The target is a DUF4276 family protein from Acinetobacter.

Target sequence: MNIYMLMEGSKSEPIIYDAWIKHLSPNMTRVYDLNLIDQDNFYITSSDGYPRIVTHSIRDSIQDINANPKIDAFWIVVDSEDSTIEQREQIIGNELAKYPLNRSIDIQIIVQKCCIETWGFGNDRVFPNNNIDAELQEYLNFYDIRVDDPENMTYPNDYDGSIASYHFHYLKKILRMKRISYAKNKPNDLDKGYYFDEICIRANTTSHLSTFSKLKNLLEETF

Starting binder sequence: SEEMGGDLSLEEYIIDQVRYLEQLDPSFSEQADELIELATVEGAVTDEVLDIVDKVVTEADEAVDEVDDFPGFMEGLFDELIDAFEAAI

Structure prediction before any mutation:
């Protein structure tokens, strides 16, 4: 099975999804050139975020898929940010409808509510047990991601940034307390199989992380 | 098998962060080496220095591919880091 993946983000998502796919299916091989697609391959391309994923990248991806008969699936990864899951799915679906595929393709729209770092809160092993500093305590006082669903977290009214930026900095602060250096181009430890397994535990034992659970089910059904 | 992070010393954590800055712009390798040398000095790695390192790495990570003069932006960040370590020593 050969998968063409289009991602909104060009930095952390390709690294993380590469690691998660290989964790669940070690026989899947990432290729960096569409001409190298043969068997059990996945190809990842990225847009420069929203709205370019809608205005250009879906069209270009459909052109690639129509030219490459070995591609079986088209997976589209987007952040919800401040939109609902349904709003994001509708916009992507409307754009897909404009450009006909020349064969039957398994199309999957993967919505990350609110961004990929949101799912990163699902690892209970990285939370500090003691010595929570004042900055992390301020994050916890606003929204305790240990107790409440990280996918429902907003951001403070006086925060100078986006919801994705707030989730990024909150996660980075948690990971720093464990001496895990998280950055967009080096997303430790989200890019490790054990981290995926810990998020699965939270998704399986609570009603939290529903968009992550949809991805987990897709990966388990596919591999 | 993969192990969870968190085995790093504070010095190892700083070195990892400084090497990441070097990865973003390799022309700063001499400044990265200087910062790593400063990080080995006893008492240099304070909570204030750690906060500045985290801030600088985040700013660099957000600015790469976004600002027109990334080397000029990075020069300012490395100056801030060197000043922070020198003040702690």
């Amino acid at each position: 099975m050969n998968i063409y993946m289009l991602m909104e983000g060009s930095k952390s998502e390709p690294i993380i999804y590469d690691a998660w796919i290989k964790h669940l299916s070690p026989n899947m091989t990432r290729v960096y050139d569409l001409n190298l697609i043969d068997q059990d391959n996945f190809y990842i391309t990225s847009s420069d975020g929203y709205p370019r994923i809608v205005t250009h990248s879906i069209r270009d991806s459909i052109q690639d898929i129509n030219a490459n008969p070995k591609i079986d699936a088209f997976w589209i990864v987007v952040d919800s940010e401040d939109s609902t899951i349904e709003q994001r799915e509708q916009i992507i679906g409307n754009e897909l409808a404009k450009y006909p595929l020349n064969r039957s393709i398994d199309i999957q729209i993967i919505v990350q509510k609110c961004c990929i770092e949101t799912w990163g809160f699902g690892n209970d092993r990285v939370f500090p047990n003691n010595n929570i500093d004042a900055e992390l305590q301020e994050y916890l006082n606003f929204y305790d991601i240990r107790v409440d669903d990280p996918e429902n977290m907003t951001y403070p009214n006086d925060y100078d940034g986006s919801i994705a930026s707030y989730h990024f900095h909150y996660l980075k602060k948690i990971l720093r307390m464990k001496r895990i250096s998280y950055a967009k181009n080096k997303p430790n430890d989200l890019d490790k199989g054990y981290y995926f397994d810990e998020i699965c535990i939270r998704a399986n034992t609570t009603s939290h992380l529903s968009t992550f659970s949809k991805l987990k089910n897709l990966l388990e059904e596919t591999f | 098998s993969e192990e969870m992070g968190g085995d790093l010393s504070l010095e190892e954590y700083i070195i990892d962060q400084v090497r990441y800055l070097e990865q973003l712009d390799p022309s700063f390798s001499e400044q990265a080496d200087e910062l790593i040398e400063l990080a080995t000095v006893e008492g240099a790695v304070t909570d204030e220095v750690l906060d500045i390192v985290d801030k600088v790495v985040t700013e660099a990570d957000e600015a790469v591919d976004e600002v027109d003069d990334f080397p000029g932006f990075m020069e300012g960040l490395f100056d801030e880091l060197i000043d922070a370590f020198e003040a702690a020593i």

All structures and outcomes here are model predictions, and none has been checked by experiment.

## Variant 1: D51E/D54W

Looking at D51E/D54W, the predicted binding verdict is neutral. In the binder's third helix, Glu51 keeps Asp51's salt bridge to target Arg176 while escaping the like charge of target Glu135. Trp54 gives up Asp54's salt bridge to Arg176 and lies against that residue and target Lys172. Gains and losses may cancel, and the starting design remains the incumbent.

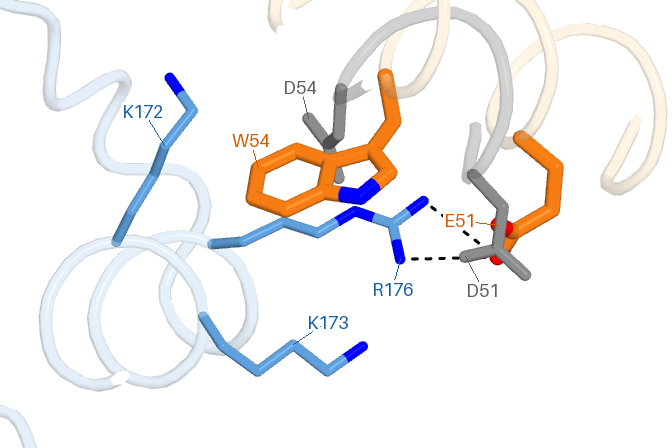
D51E/D54W beside target Lys172, Lys173 and Arg176, with old side chains in gray, new ones in orange and target residues in blue. Dashes in these pictures mark polar contacts in a single prediction; a bond that most other predictions lack is treated as absent in the text.

## Variant 2: Y20W/D54N

A quick pass on Y20W/D54N predicts badly weakened binding, with no reliable placement on the target. Tyr20, in the binder's first helix, rests against target Ala183, Asn185 and Lys186 and hydrogen-bonds to the Asn185 backbone. Tryptophan is bulkier and has no hydroxyl, while Asn54 lacks the charge to pair with target Arg176. Either could contribute, and both are discarded.

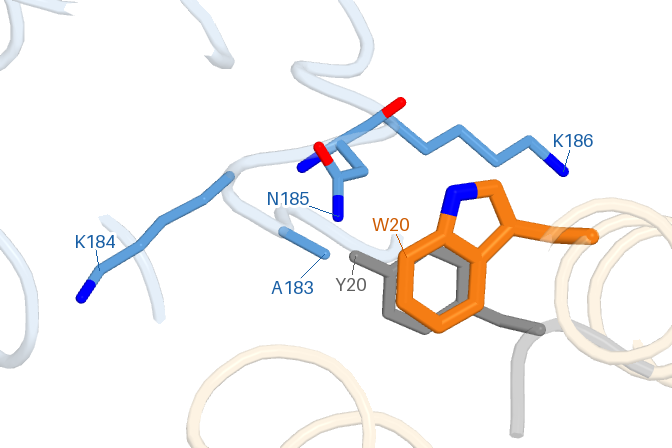
Y20W near target Ala183, Lys184, Asn185 and Lys186.

## Variant 3: L8F/D54E

Introduced into this binder, L8F/D54E is a major setback for predicted binding and is rejected. The model cannot settle on a complex. Leu8, in the binder's N-terminal loop, only grazes target Arg179, and glutamate preserves the charge Asp54 presents to target Arg176, so the old contacts do not explain the loss.

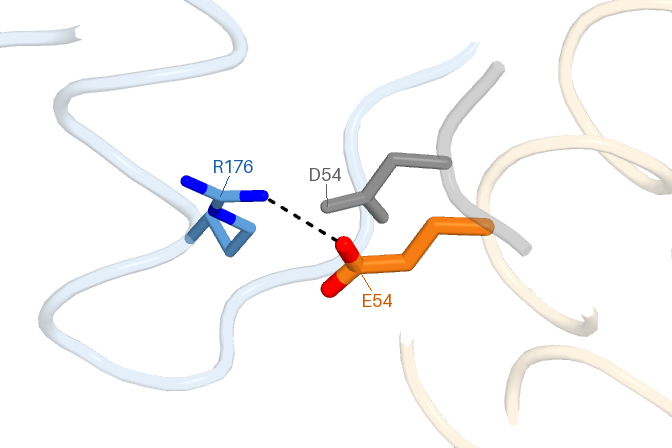
D54E beside target Arg176.

## Variant 4: G5Q/P71S

Applied to this binder, G5Q/P71S is predicted to be neutral for binding, and the incumbent stays. Binder Gly5 makes a backbone hydrogen bond to target Asp189, whereas Gln5 merely brushes that residue. Position 71, in the binder's fourth helix, has no lasting contact with the target as proline or serine.

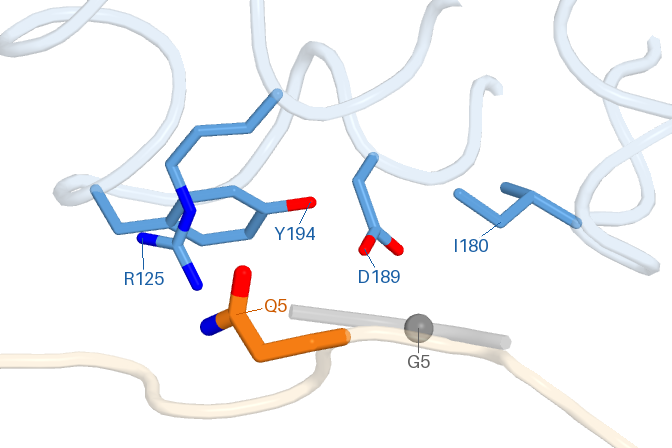
G5Q among target Arg125, Ile180, Asp189 and Tyr194.

## Variant 5: E2L/Q17S

For E2L/Q17S, the computed binding verdict is neutral, so neither mutation is kept. Binder Leu2 gives up Glu2's contact with target Lys192 and its hydrogen bond to the Gly193 backbone, suggesting these matter little. In the first helix, Ser17 hydrogen-bonds to target Ser181, which Gln17 simply rests against, while binder Asp16 loses its own bond to that serine.

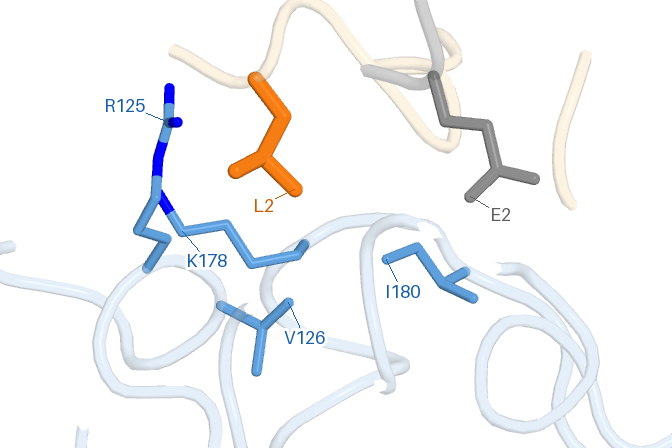
E2L near target Arg125, Val126, Lys178 and Ile180, with the old binder laid onto the new pose.

## Variant 6: Y13Q/D61Q

At a glance, Y13Q/D61Q seems to hurt predicted binding severely. No dependable complex emerges, and the variant is dropped. Binder Tyr13 lies across target Arg176, Arg179 and Ser181, offering a broad ring that glutamine lacks. Binder Asp61 fits against target Ala183 and Lys184 and hydrogen-bonds to the Lys184 backbone and Asn185, an arrangement a longer, uncharged side chain may not reproduce.

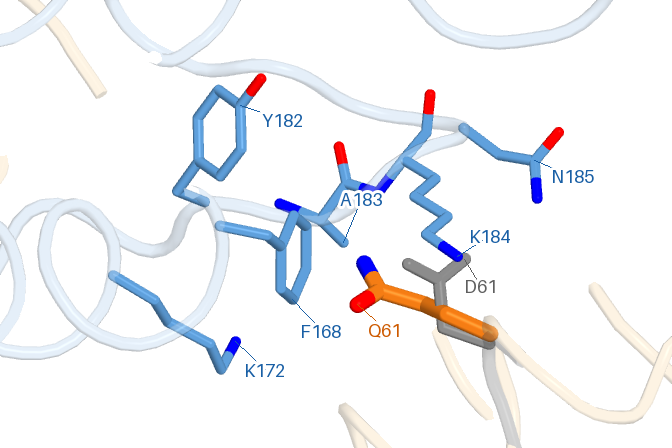
D61Q near target Lys172, Ala183, Lys184 and Asn185, with the variant laid onto the earlier design's pose.

## Variant 7: L10F/Q17R

In this binder, L10F/Q17R is a large setback for modelled binding, leaving the placement uncertain and the incumbent unchanged. Binder Leu10 leans on target Arg179, where a rigid ring may fit poorly. Replacing binder Gln17, which meets target Ser181, with arginine brings positive charge toward target Lys172 and Lys186. Repulsion is plausible, but the two effects cannot be separated.

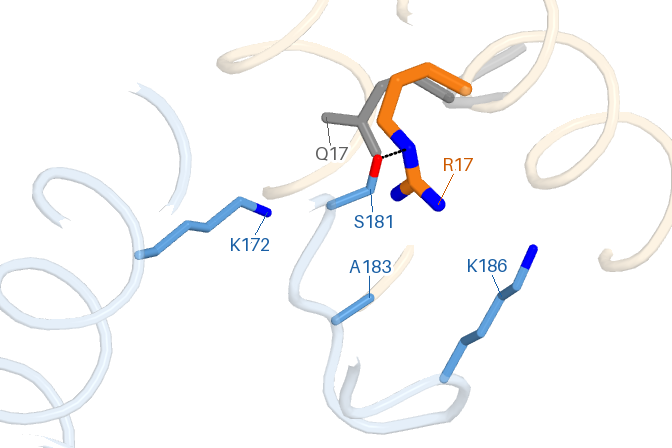
Q17R among target Lys172, Ser181, Ala183 and Lys186.

## Variant 8: E3R/L24G

Applied to the incumbent, E3R/L24G is predicted to be detrimental to binding and is set aside. Binder position 3 only skims target Asp189, Lys192 and Tyr194 with either side chain. Gly24 loses Leu24's faint contact with target Asn185. These small changes explain little, though glycine may loosen the first helix, and the charge reversal may suit this largely basic site poorly.

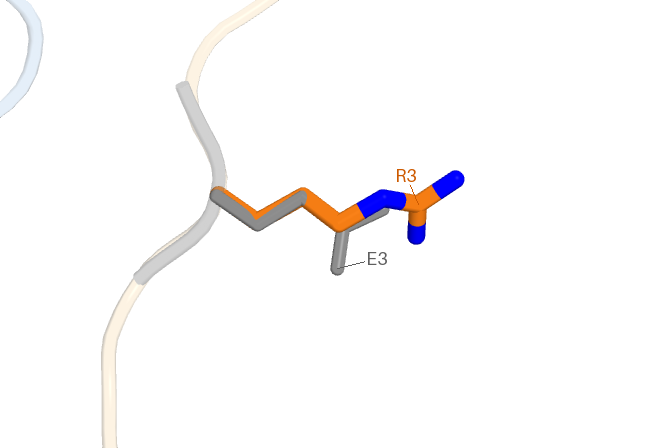
E3R, with no target residue close enough to be drawn.

## Variant 9: G5T/Q17E

Looking at G5T/Q17E, the predicted binding verdict is favorable. Binder Thr5 retains glycine's backbone bond to target Asp189, adds hydrogen bonds to Asp189 and Lys192, and nestles against Ile180. Threonine's hydroxyl and methyl appear well matched to this mixed polar and nonpolar spot. Binder Glu17 stays against target Ser181, now hydrogen-bonding to it, and forms a salt bridge with Lys172. Both mutations are carried forward in the new incumbent.

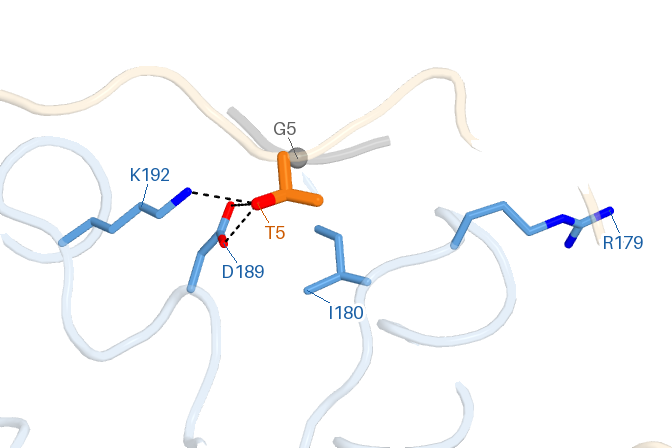
G5T among target Arg179, Ile180, Asp189 and Lys192.

## Variant 10: I14V/T58D

A quick pass on I14V/T58D suggests no real change in predicted binding, so the incumbent stands. Binder position 14 stays off the interface. In the third helix, Thr58 lightly touches target Phe168, His169 and Lys172, while Asp58 forms salt bridges with Lys172 and Arg176. However, binder Glu17 loses Lys172 and Tyr13 loses Arg176, which may offset the gain.

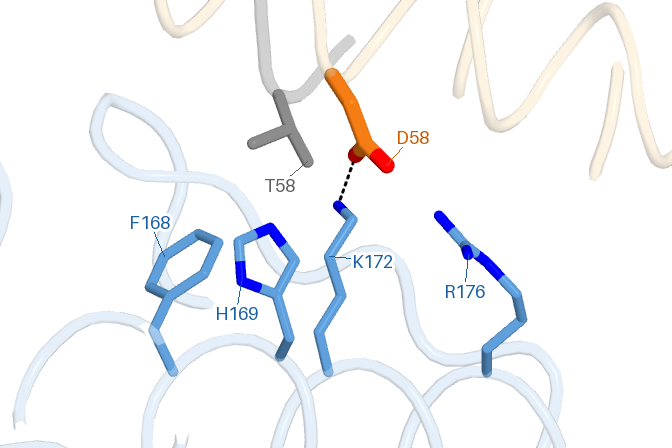
T58D beside target Phe168, His169, Lys172 and Arg176.

## Variant 11: L10Q/D61V

Introduced into the incumbent, L10Q/D61V is a severe setback for computed binding and is discarded, with no trustworthy binding mode found. Binder Gln10 puts a polar group where leucine meets target Arg179. Valine's side chain cannot accept a hydrogen bond, so binder position 61 probably loses its link to the target's Lys184 backbone.

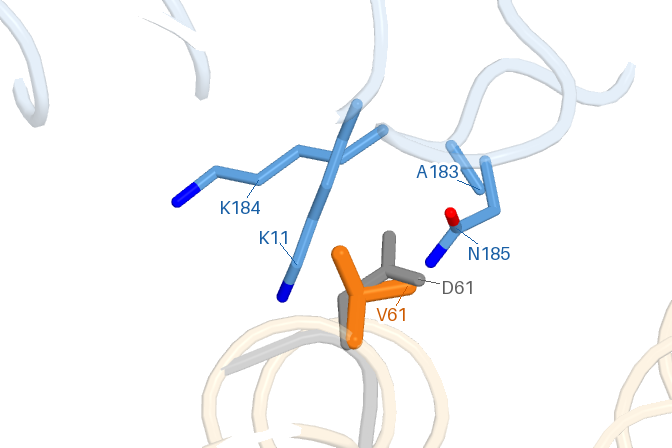
D61V near target Lys11, Ala183, Lys184 and Asn185, with the variant laid onto the earlier design's pose.

## Variant 12: T5I/Y13E

Applied to this binder, T5I/Y13E is predicted to be highly detrimental to binding. Its placement is unresolved, and it is not kept. Binder Ile5 lacks the hydroxyl that threonine offers target Asp189 and Lys192. Binder Glu13 removes the ring spanning target Arg176, Arg179, Ile180 and Ser181. Together with variant 6, this hints that position 13 needs aromatic surface, though neither variant isolates it.

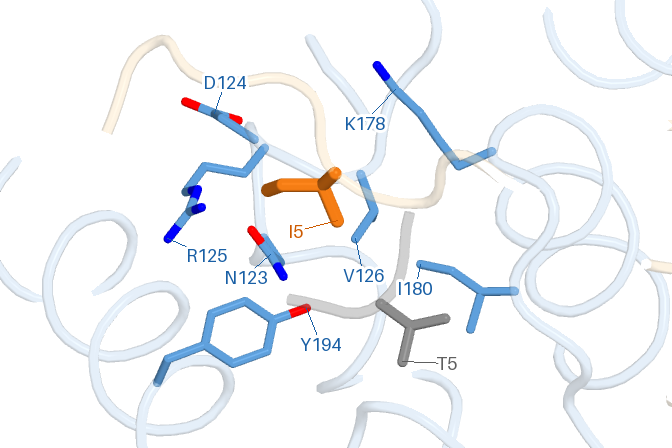
T5I near target Arg125, Val126, Ile180 and Tyr194, with the variant laid onto the earlier design's pose.

## Variant 13: L8I/D51I

For L8I/D51I, the predicted binding verdict is unfavorable, and the incumbent holds. Binder Ile8 keeps leucine's contact with target Arg179 and adds a backbone hydrogen bond to it. Binder Ile51 leaves the interface, ending Asp51's repulsion from target Glu135 but also its salt bridge to Arg176. That lost pairing seems the likelier cause.

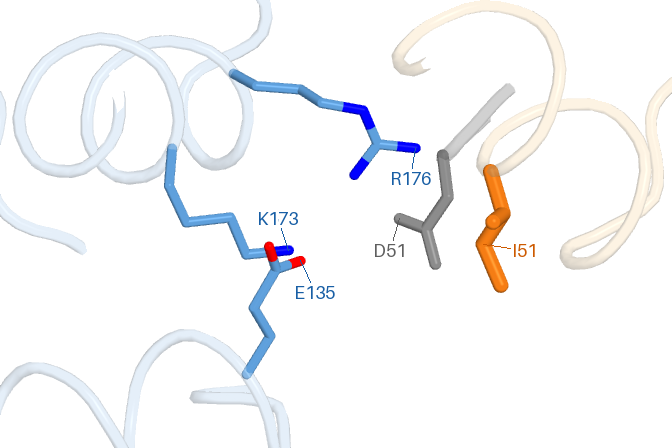
D51I near target Glu135, Lys173 and Arg176.

## Variant 14: L10M/D61N

On a quick pass, L10M/D61N seems to hurt modelled binding badly and is rejected. Although both mutations are conservative, the model finds no convincing complex. Methionine is more flexible than the binder leucine that meets target Arg179, and asparagine removes Asp61's charge beside the target's Lys184 backbone. Either position may be exacting, but each has only been changed alongside another.

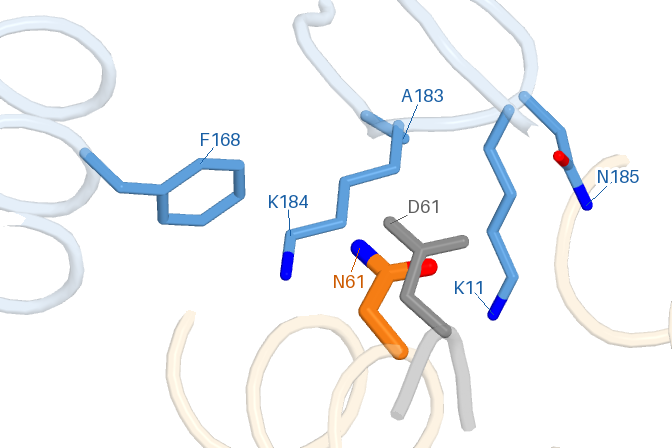
D61N near target Lys11, Ala183, Lys184 and Asn185.

## Variant 15: E2D/E17Q

Introduced into this binder, E2D/E17Q is a neutral change for predicted binding and is not adopted. Binder Asp2 trades contact with target Lys192 for hydrogen bonds to His23 and the Gly193 backbone. Restoring binder Gln17 removes the salt bridge to target Lys172 and the hydrogen bond to Ser181. Thr5 may therefore account for much of variant 9's gain, unless Asp2 is compensating here.

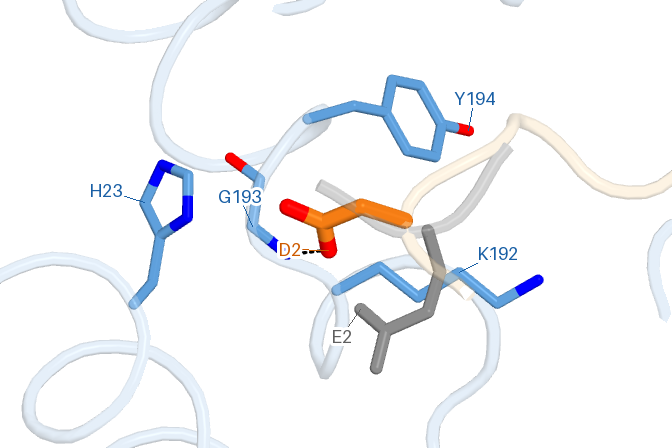
E2D among target His23, Lys192, Gly193 and Tyr194.

## Variant 16: M4V/L8F

Applied to the incumbent, M4V/L8F is predicted to be strongly detrimental to binding and is dropped. Binder Met4 reaches target Arg125, Val126 and Tyr194, but the shorter valine only grazes Ile180, Asp189 and Tyr194. Binder Glu3 and Thr5 also lose their backbone bonds to the target, suggesting that methionine anchors the loop. Phe8 still contacts target Arg179, yet it was also in variant 3 and may share the blame.

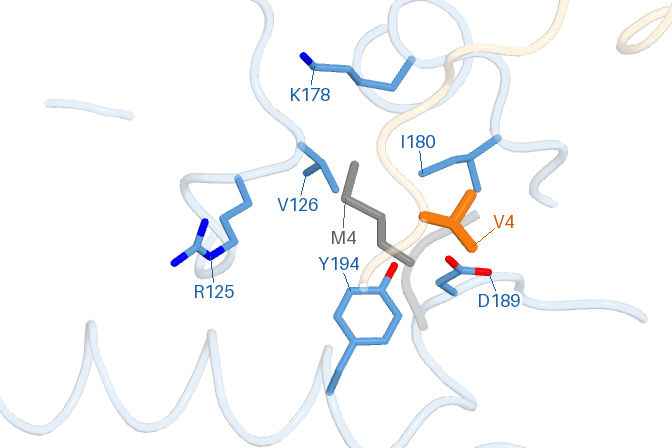
M4V near target Arg125, Val126, Ile180, Asp189 and Tyr194.

## Variant 17: D54E/T58D

Looking at D54E/T58D, the predicted binding verdict is strongly favorable, and this becomes the incumbent. Binder Glu54 keeps the salt bridge to target Arg176 but leaves Lys172, while Asp58 turns threonine's marginal contacts into salt bridges with both. Binder Glu17 switches from Lys172 to Arg176, and Tyr13 now hydrogen-bonds to that arginine. Neither mutation helped with its earlier partner, so they may cooperate, or those partners may have masked a benefit.

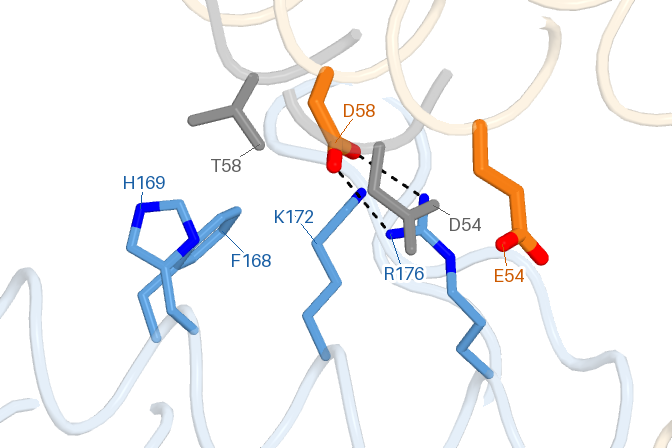
D54E/T58D beside target Phe168, His169, Lys172 and Arg176.

## Variant 18: D16I/Q23E

A quick pass on D16I/Q23E leaves predicted binding about level, and the incumbent is retained. Binder Ile16 loses Asp16's salt bridge to target Lys186 and only brushes Ser181. Further along the same helix, Glu23 picks up Lys186 in place of Gln23's hydrogen bond to the target's Asn185 backbone. The lysine appears able to take its acidic partner from either position.

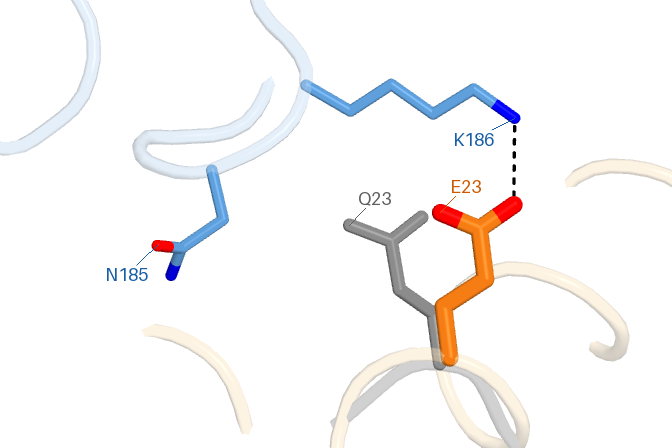
Q23E beside target Asn185 and Lys186.

## What the target wants

The best design overall is variant 17, which carries G5T/Q17E/D54E/T58D. It has a confidently modelled interface and is predicted to bind far better than the starting design.

Final binder sequence: SEEMTGDLSLEEYIIDEVRYLEQLDPSFSEQADELIELATVEGAVTDEVLDIVEKVVDEADEAVDEVDDFPGFMEGLFDELIDAFEAAI

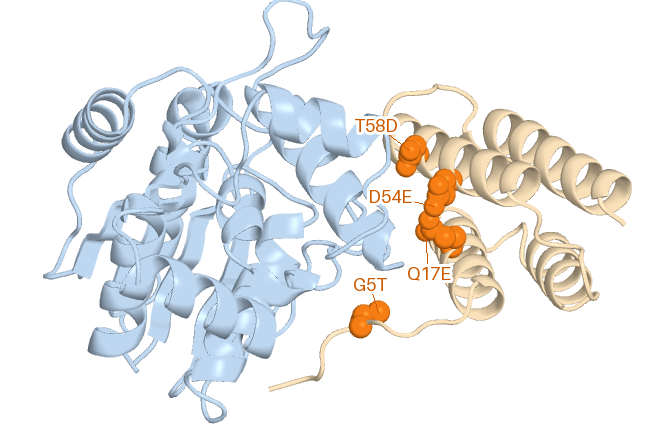
The whole final complex, with the target in pale blue, the binder in pale orange and side chains that differ from the start as orange spheres.

The predictions favor an acidic binder face around target Lys172 and Arg176, supplied by Glu54 and Asp58 with support from Glu17. They also favor keeping an acid at binder position 51, and one at 16 or 23 for target Lys186. In the binder's N-terminal loop, they favor a long hydrophobic Met4 against target Arg125, Val126 and Tyr194, and a small, hydroxyl-bearing Thr5 among Ile180, Asp189 and Lys192.

Along the target loop from Arg179 to Lys186, the binder residues to preserve are Leu10 and Tyr13 against Arg179, Tyr20 against Ala183, Asn185 and Lys186, and Asp61 at the Lys184 backbone. Every variant that replaces one of these fares far worse in the predictions, although paired mutations leave individual blame uncertain. Binder position 2 appears tolerant. The predictions argue against arginine at binder positions 3 and 17, phenylalanine at 8, a shorter side chain at 4 and glycine at 24, each likewise seen only in combination.